# Mutating a minibinder against prefoldin subunit 4

Target, prefoldin subunit 4 from Pentapetalae: MQQGGGSNTEVTWEDQQNINKFGRLNNRFHELEDEIKIAKETNDNLEDASNELILTDEDVVWFQIGEVFAHVPKDEVENRIENMKEVTSQKLTKLEGEKQFVVAQMAELIRKLTIQYSTDKYTRS

Starting binder, 66 residues: DRILGESPMRVEKPDGDFMDLVLVVREDSDGRYFLDIIDAEDPARRPLLTFNFKTAELALEIISAN

Modelled complex:
């Protein structure tokens, strides 16, 4: 945050806390964007895996369970992929909501800081 | 500098009076993004406050929320 015209370099503890919060929210927004990108890539990979599974004629497929690969029935793998897609989609919905909440908090903080600046300016004139 | 978006904002001061403001998202010649808070009645359009952003997208979402 930068003050324009009639610069006032003294800040209150409350102003400093609000400026710090703005910076944390700015960073949190970008963290959320990164998490959303990863989750979208996960869903894309799961969709690709599901499509490849549809094309196979095998009754069992190799499936990774921790550090071990095992032969697992195709329909069980399909169900696991669909469950993973659902979990990831729920995570995406939550992350998008958190991102919009951060935007709303930043908008409110901007209003608060603007009021504080304007009040300080007029009080000191 | 290039203006990427503008939006009006009205804020209520503690004494009950209102301030009419303009929020301006701009990109400078170095590709940096800013949100300026400007008094709507200031013909010089000098920013009261300026906020720095990594991307224009966040700044534009913020002015859309007001």
């Amino acid at each position: 945050m930068q003050q324009g015209g009639g610069s006032n370099t003294e800040v209150t503890w409350e102003d400093q806390q609000n400026i710090n919060k703005f910076g944390r929210l700015n960073n949190r927004f970008h963290e959320l964007e990164d998490e959303i990108k990863i989750a979208k890539e996960t869903n894309d990979n799961l969709e690709d895996a599901s499509n490849e599974l549809i094309l196979t004629d095998e009754d069992v497929v190799w499936f990774q369970i921790g550090e071990v690969f095992a032969h697992v029935p195709k329909d069980e793998v399909e169900n696991r992929i669909e469950n993973m897609k659902e979990v990831t989609s729920q995570k995406l919905t939550k992350l998008e909501g958190e991102k919009q909440f951060v935007v709303a908090q930043m908008a409110e903080l901007i209003r608060k800081l603007t009021i504080q600046y304007s009040t300080d300016k007029y009080t000191r004139s | 500098d290039r203006i990427l978006g503008e939006s009006p904002m009205r804020v209520e001061k503690p004494d009950g009076d209102f301030m009419d403001l303009v929020l301006v998202v701009r990109e400078d010649s170095d590709g940096r993004y800013f949100l300026d808070i400007i008094d709507a009645e200031d013909p010089a359009r000098r920013p009261l406050l300026t906020f720095n952003f990594k991307t224009a997208e966040l700044a534009l979402e913020i002015i859309s929320a007001n």

In the starting model, the binder's helix and fourth strand lay against a helical surface containing target F22, N26, F29, V103, M106 and I110. That strand also met the target's N-terminus and its loop from L113 to Y117. All structures and changes in binding described here were computed, not measured.

Mutations name binder residues. Each variant was compared with the parent sequence, the best design up to then, and was carried forward only where stated.

## E61L

E61, on the binder helix, rested against target F29 and V103. Replacing it with leucine was predicted to be helpful, and E61L joined the parent sequence. Leucine kept both partners, probably suiting their nonpolar surface better than a charged carboxylate did.

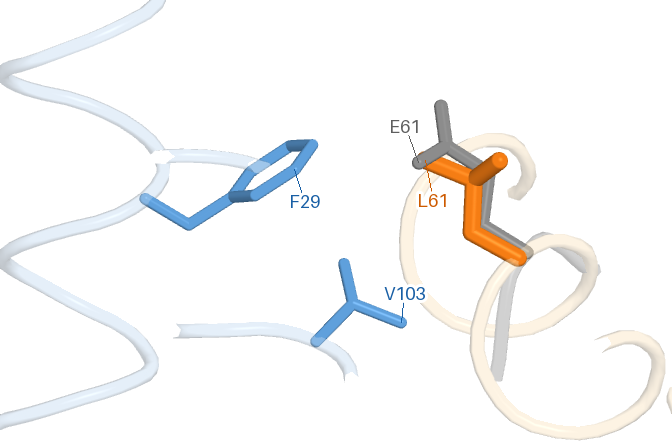
E61L beside target F29 and V103, with the old side chain gray, the new one orange and target residues blue. Only one of the repeated predictions is pictured each time, with dashes for its possible hydrogen bonds; some don't hold up in repeat predictions, and the text doesn't count them.

## L61F

L61, touching target F29 and V103, became phenylalanine. The prediction was that this would be harmful. The ring reached the same residues, so the contacts offered no explanation, though it may have been too bulky or rigid here.

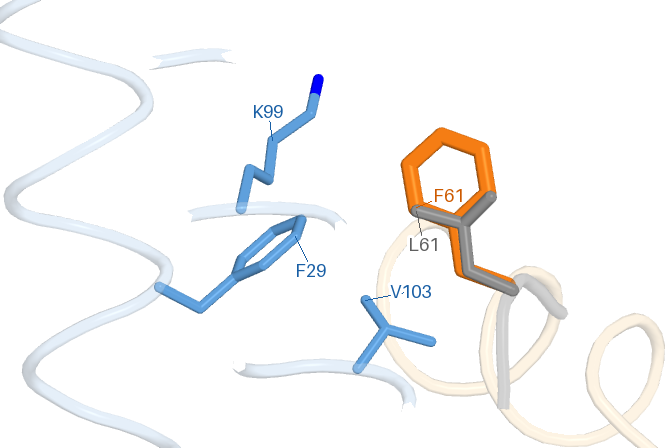
L61F with target F29, K99 and V103.

## L48E

On the fourth strand, L48 lay against target Y117 and shared a backbone hydrogen bond with target G4. Glutamate here was predicted to be harmless. It kept Y117 and gained a salt bridge to target K121, perhaps offsetting the loss of the G4 bond.

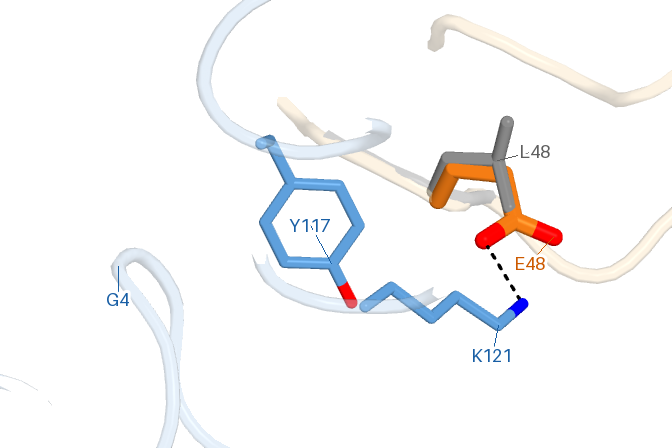
L48E with target G4, Y117 and K121.

## F53Y/T55S

Strand residue F53 sat against target F22, while loop residue T55 grazed target H30. Together, the mutations were predicted to be very harmful. Both contacts persisted, although binder L49 lost target M1. Neither an obvious cause nor a responsible mutation could be identified.

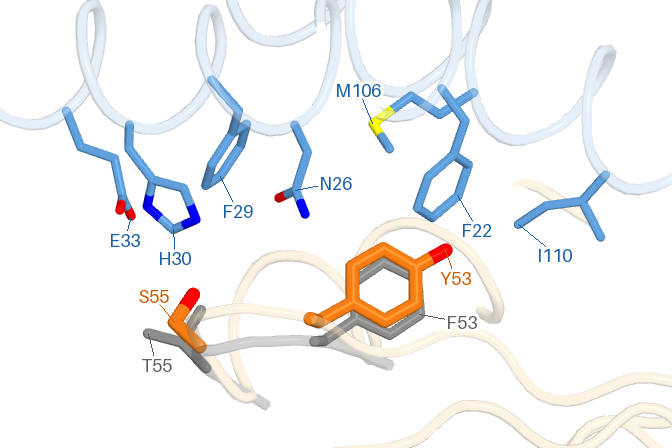
F53Y/T55S amid target residues including F22, N26 and H30.

## L49T/T55H

L49, on the fourth strand, touched target M1, Q3, L113, T114 and Y117, and T55 brushed target H30. This pair proved very harmful in the prediction. Histidine settled against H30, but threonine barely reached T114, and binder T50 lost its backbone bond to target Q2. Stripping away leucine's nonpolar packing was a plausible cause, though it was not tested alone.

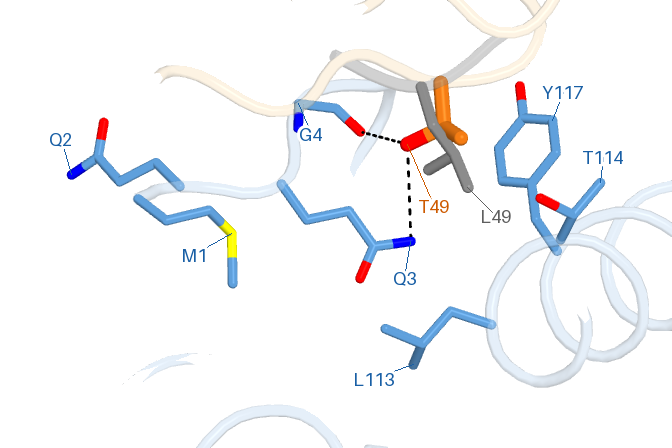
L49T with target residues including M1, Q3, L113, T114 and Y117.

## L35N/F51R

L35, on the third strand, skimmed target I110, and F51, on the fourth, nestled among target M1, F22, I110 and L113. The predicted effect was severely harmful, and the binder could no longer be placed reliably. Bringing polar and charged groups to a greasy patch was probably costly, but their shares could not be separated.

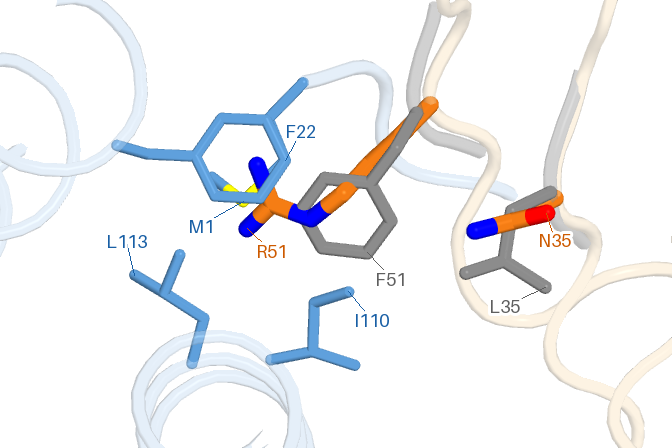
L35N/F51R laid onto the parent's pose, with target M1, F22, I110 and L113.

## N52Q/N66D

Strand residue N52 lightly touched target Q2 and N26, while the terminal N66 hydrogen-bonded to target R111. Changing both was predicted to be harmless. Q52 only grazed N26 and D66 only grazed R111, suggesting that the original hydrogen bond was not essential.

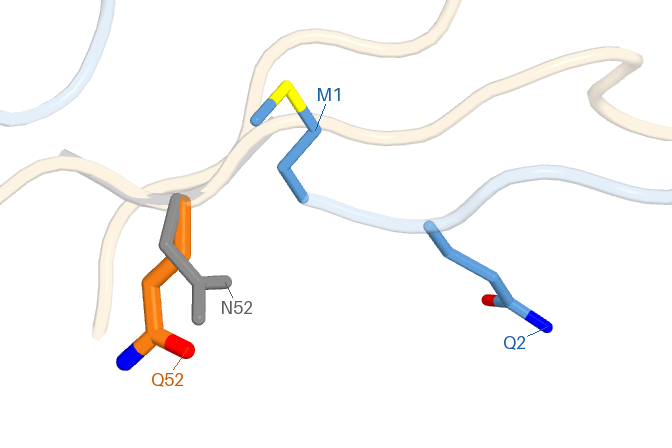
N52Q near target M1 and Q2.

## F53G

F53 leaned on target F22. Removing its side chain was predicted to be very harmful, leaving no trustworthy binding pose. Glycine gave up the aromatic packing and may also have loosened the strand.

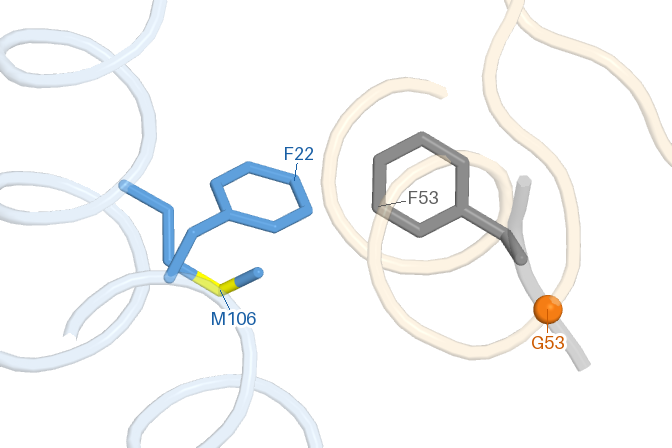
F53G laid onto the parent's pose, with target F22 and M106.

## P47K/A65I

Loop residue P47 brushed target G4 and G5, and helix residue A65 just reached target V103 and A107. The pair came out as harmless in the prediction. Lysine found no stable partner, while isoleucine packed against target V103, A104 and A107. Binder L49 and F51 lost target M1, so gains and losses may have cancelled.

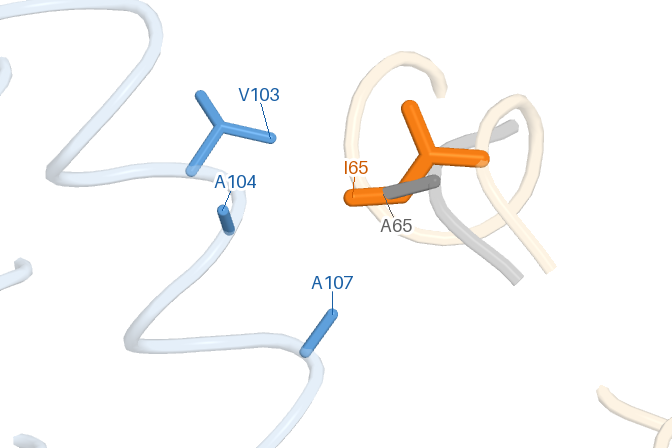
A65I with target V103, A104 and A107.

## L21V

On the second strand, L21 made only glancing contact with target T114. Valine was predicted to be harmless. It grazed T114 too, suggesting that leucine's extra length had contributed little.

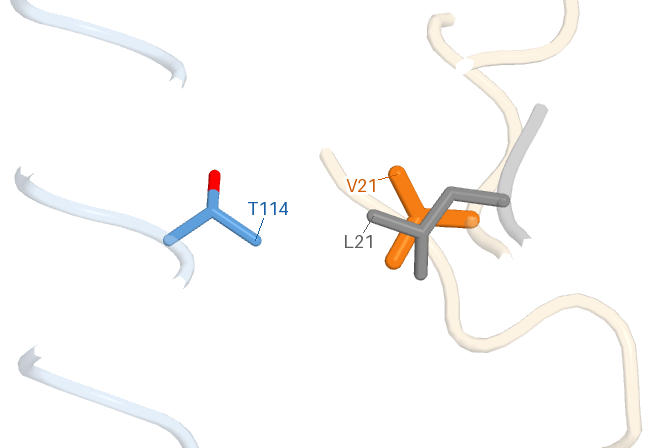
L21V beside target T114.

## L21R/I37V

L21 skimmed target T114, and I37, on the third strand, lay against target I110. This combination was predicted to be helpful, and both mutations entered the parent sequence alongside E61L.

R21 hydrogen-bonded to the backbone of target L113 and I115. V37 retained I110, which binder M9 and L35 now also packed against, while binder V11 and P14 left I115. Arginine's long reach and ability to donate hydrogen bonds to backbone carbonyls offered a likely explanation, but neither mutation was tested alone.

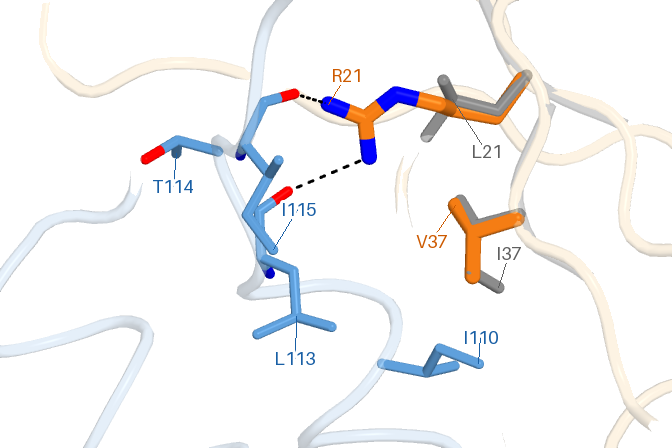
L21R/I37V with target I110, L113, T114 and I115, the old binder laid onto the new pose.

## F53G

In the updated parent sequence, F53 touched target F22 and N26. Glycine was again predicted to be very harmful, with no dependable pose. The new contacts elsewhere apparently could not make up for the missing ring.

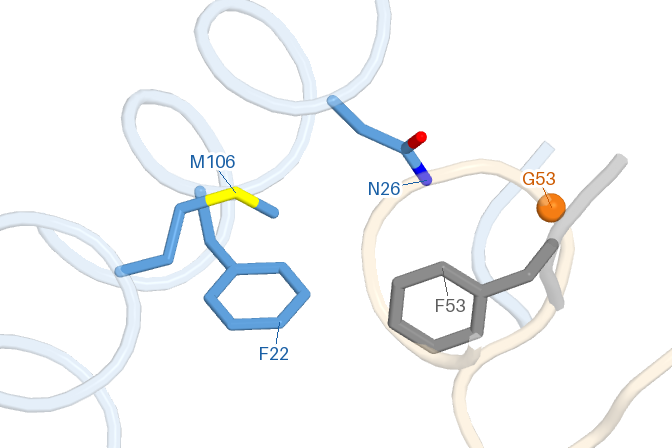
F53G laid onto the parent's pose, with target F22, N26 and M106.

## A56R

A56, at the start of the binder helix, had no consistent target contact. Arginine there was predicted to be harmful. It found no partner either, but the pose shifted, R21 lost its bonds to the target backbone, and binder L35 left target I110. The damage therefore seemed indirect.

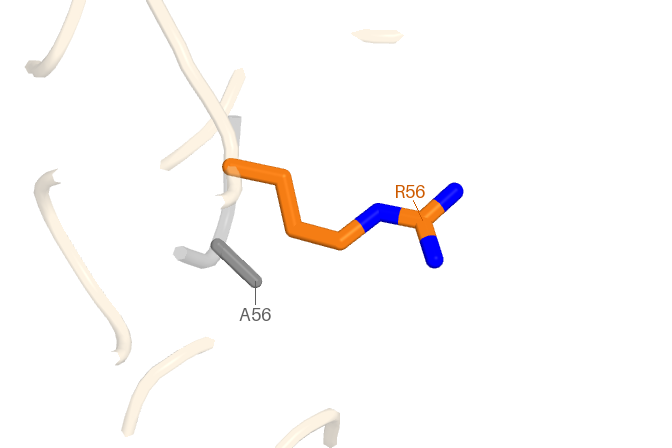
A56R, with no target residue close enough to draw.

## L48E/F53G

L48 rested on target Q116 and Y117, and F53 on target F22 and N26. Prediction marked this pair as very harmful, and the binder's placement became uncertain. F53G had done the same alone, so it was probably sufficient.

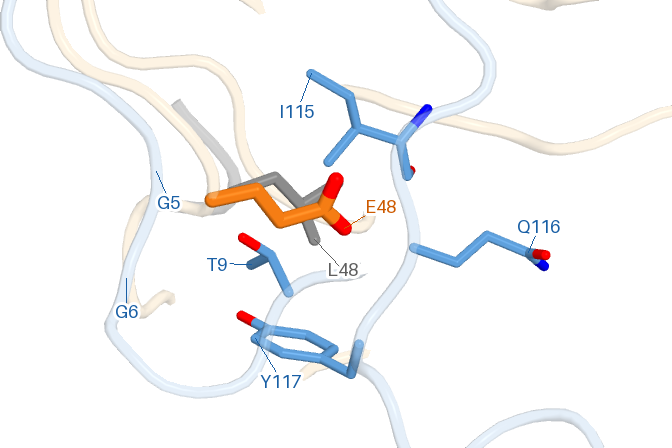
L48E laid onto the parent's pose, with target residues including I115, Q116 and Y117.

## D42V/F53Y

Loop residue D42 touched and hydrogen-bonded to target Y117, while F53 met target F22 and N26. These mutations were predicted to be harmless together. Valine kept the Y117 packing without the bond, tyrosine lay against target M1 instead, and binder D39 and R45 gained Y117. Given the earlier F53Y/T55S result, tolerance of tyrosine seemed to depend on the surrounding sequence.

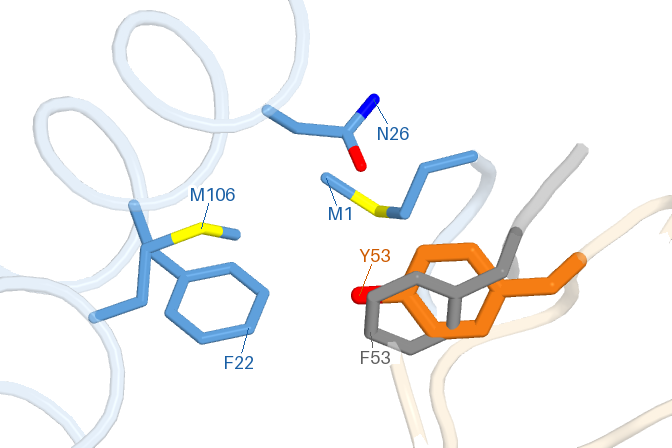
F53Y with target M1, F22, N26 and M106.

## T55S

T55 made slight contact with target H30. Serine alone was predicted to be harmless, although that contact faded. This cast suspicion on tyrosine, or the combination, in F53Y/T55S, but the parent sequence had since changed.

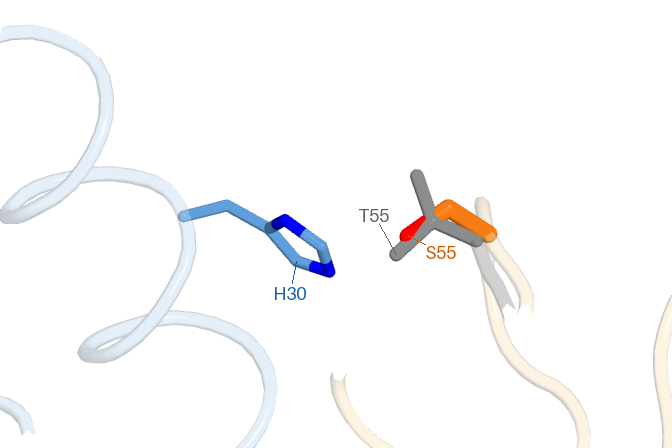
T55S near target H30.

## Y33H

Y33, on the third strand, had no lasting contact with the target. The histidine variant was predicted to be harmless. H33 also lacked a partner, consistent with a position outside the interface.

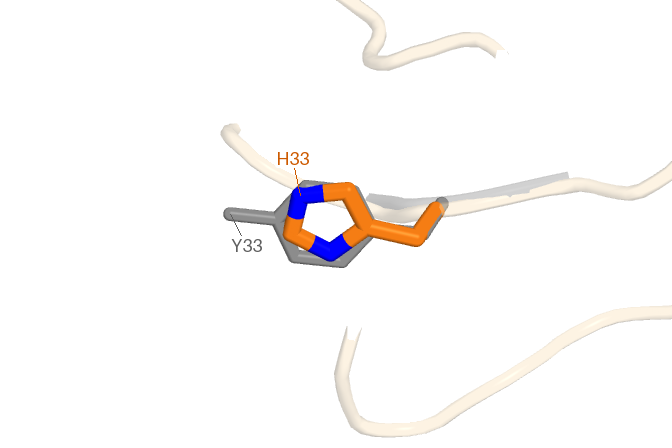
Y33H, with no target residue within drawing range.

## The final design

The best design was E61L/L21R/I37V, which had a confidently modelled interface and was predicted to bind better than the starting binder.

Final sequence: DRILGESPMRVEKPDGDFMDRVLVVREDSDGRYFLDVIDAEDPARRPLLTFNFKTAELALLIISAN

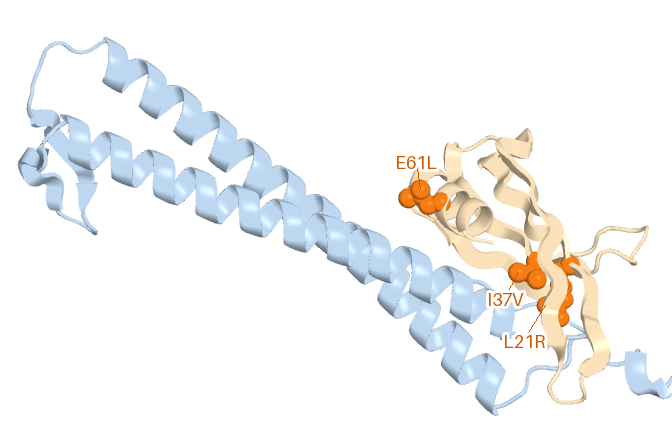
The final complex, with the target pale blue, the binder pale orange and the mutated side chains as orange spheres.

## What this target wants from a binder

The predictions favored nonpolar coverage of the target's helical surface. Binder F53 and F51 covered target F22, with F51 also reaching I110 and L113. Binder L58 and I62, never mutated, lay over target M106. At binder position 61, facing target F29 and V103, leucine was preferred to both glutamate and phenylalanine.

Near the target loop, the predictions favored arginine at binder position 21, bonding to the L113 and I115 backbone, paired with valine at 37 against target I110. They also supported keeping leucine at binder position 49, though that evidence came from a double mutation.

The changes to avoid were F53G, the polar pairs L35N/F51R and L49T/T55H, and A56R, which shifted the pose without contacting the target. Tyrosine at binder position 53 was risky. Binder positions 33, 42, 47, 48, 52, 55, 65 and 66 each tolerated a substitution in at least one variant, with no predicted gain in binding.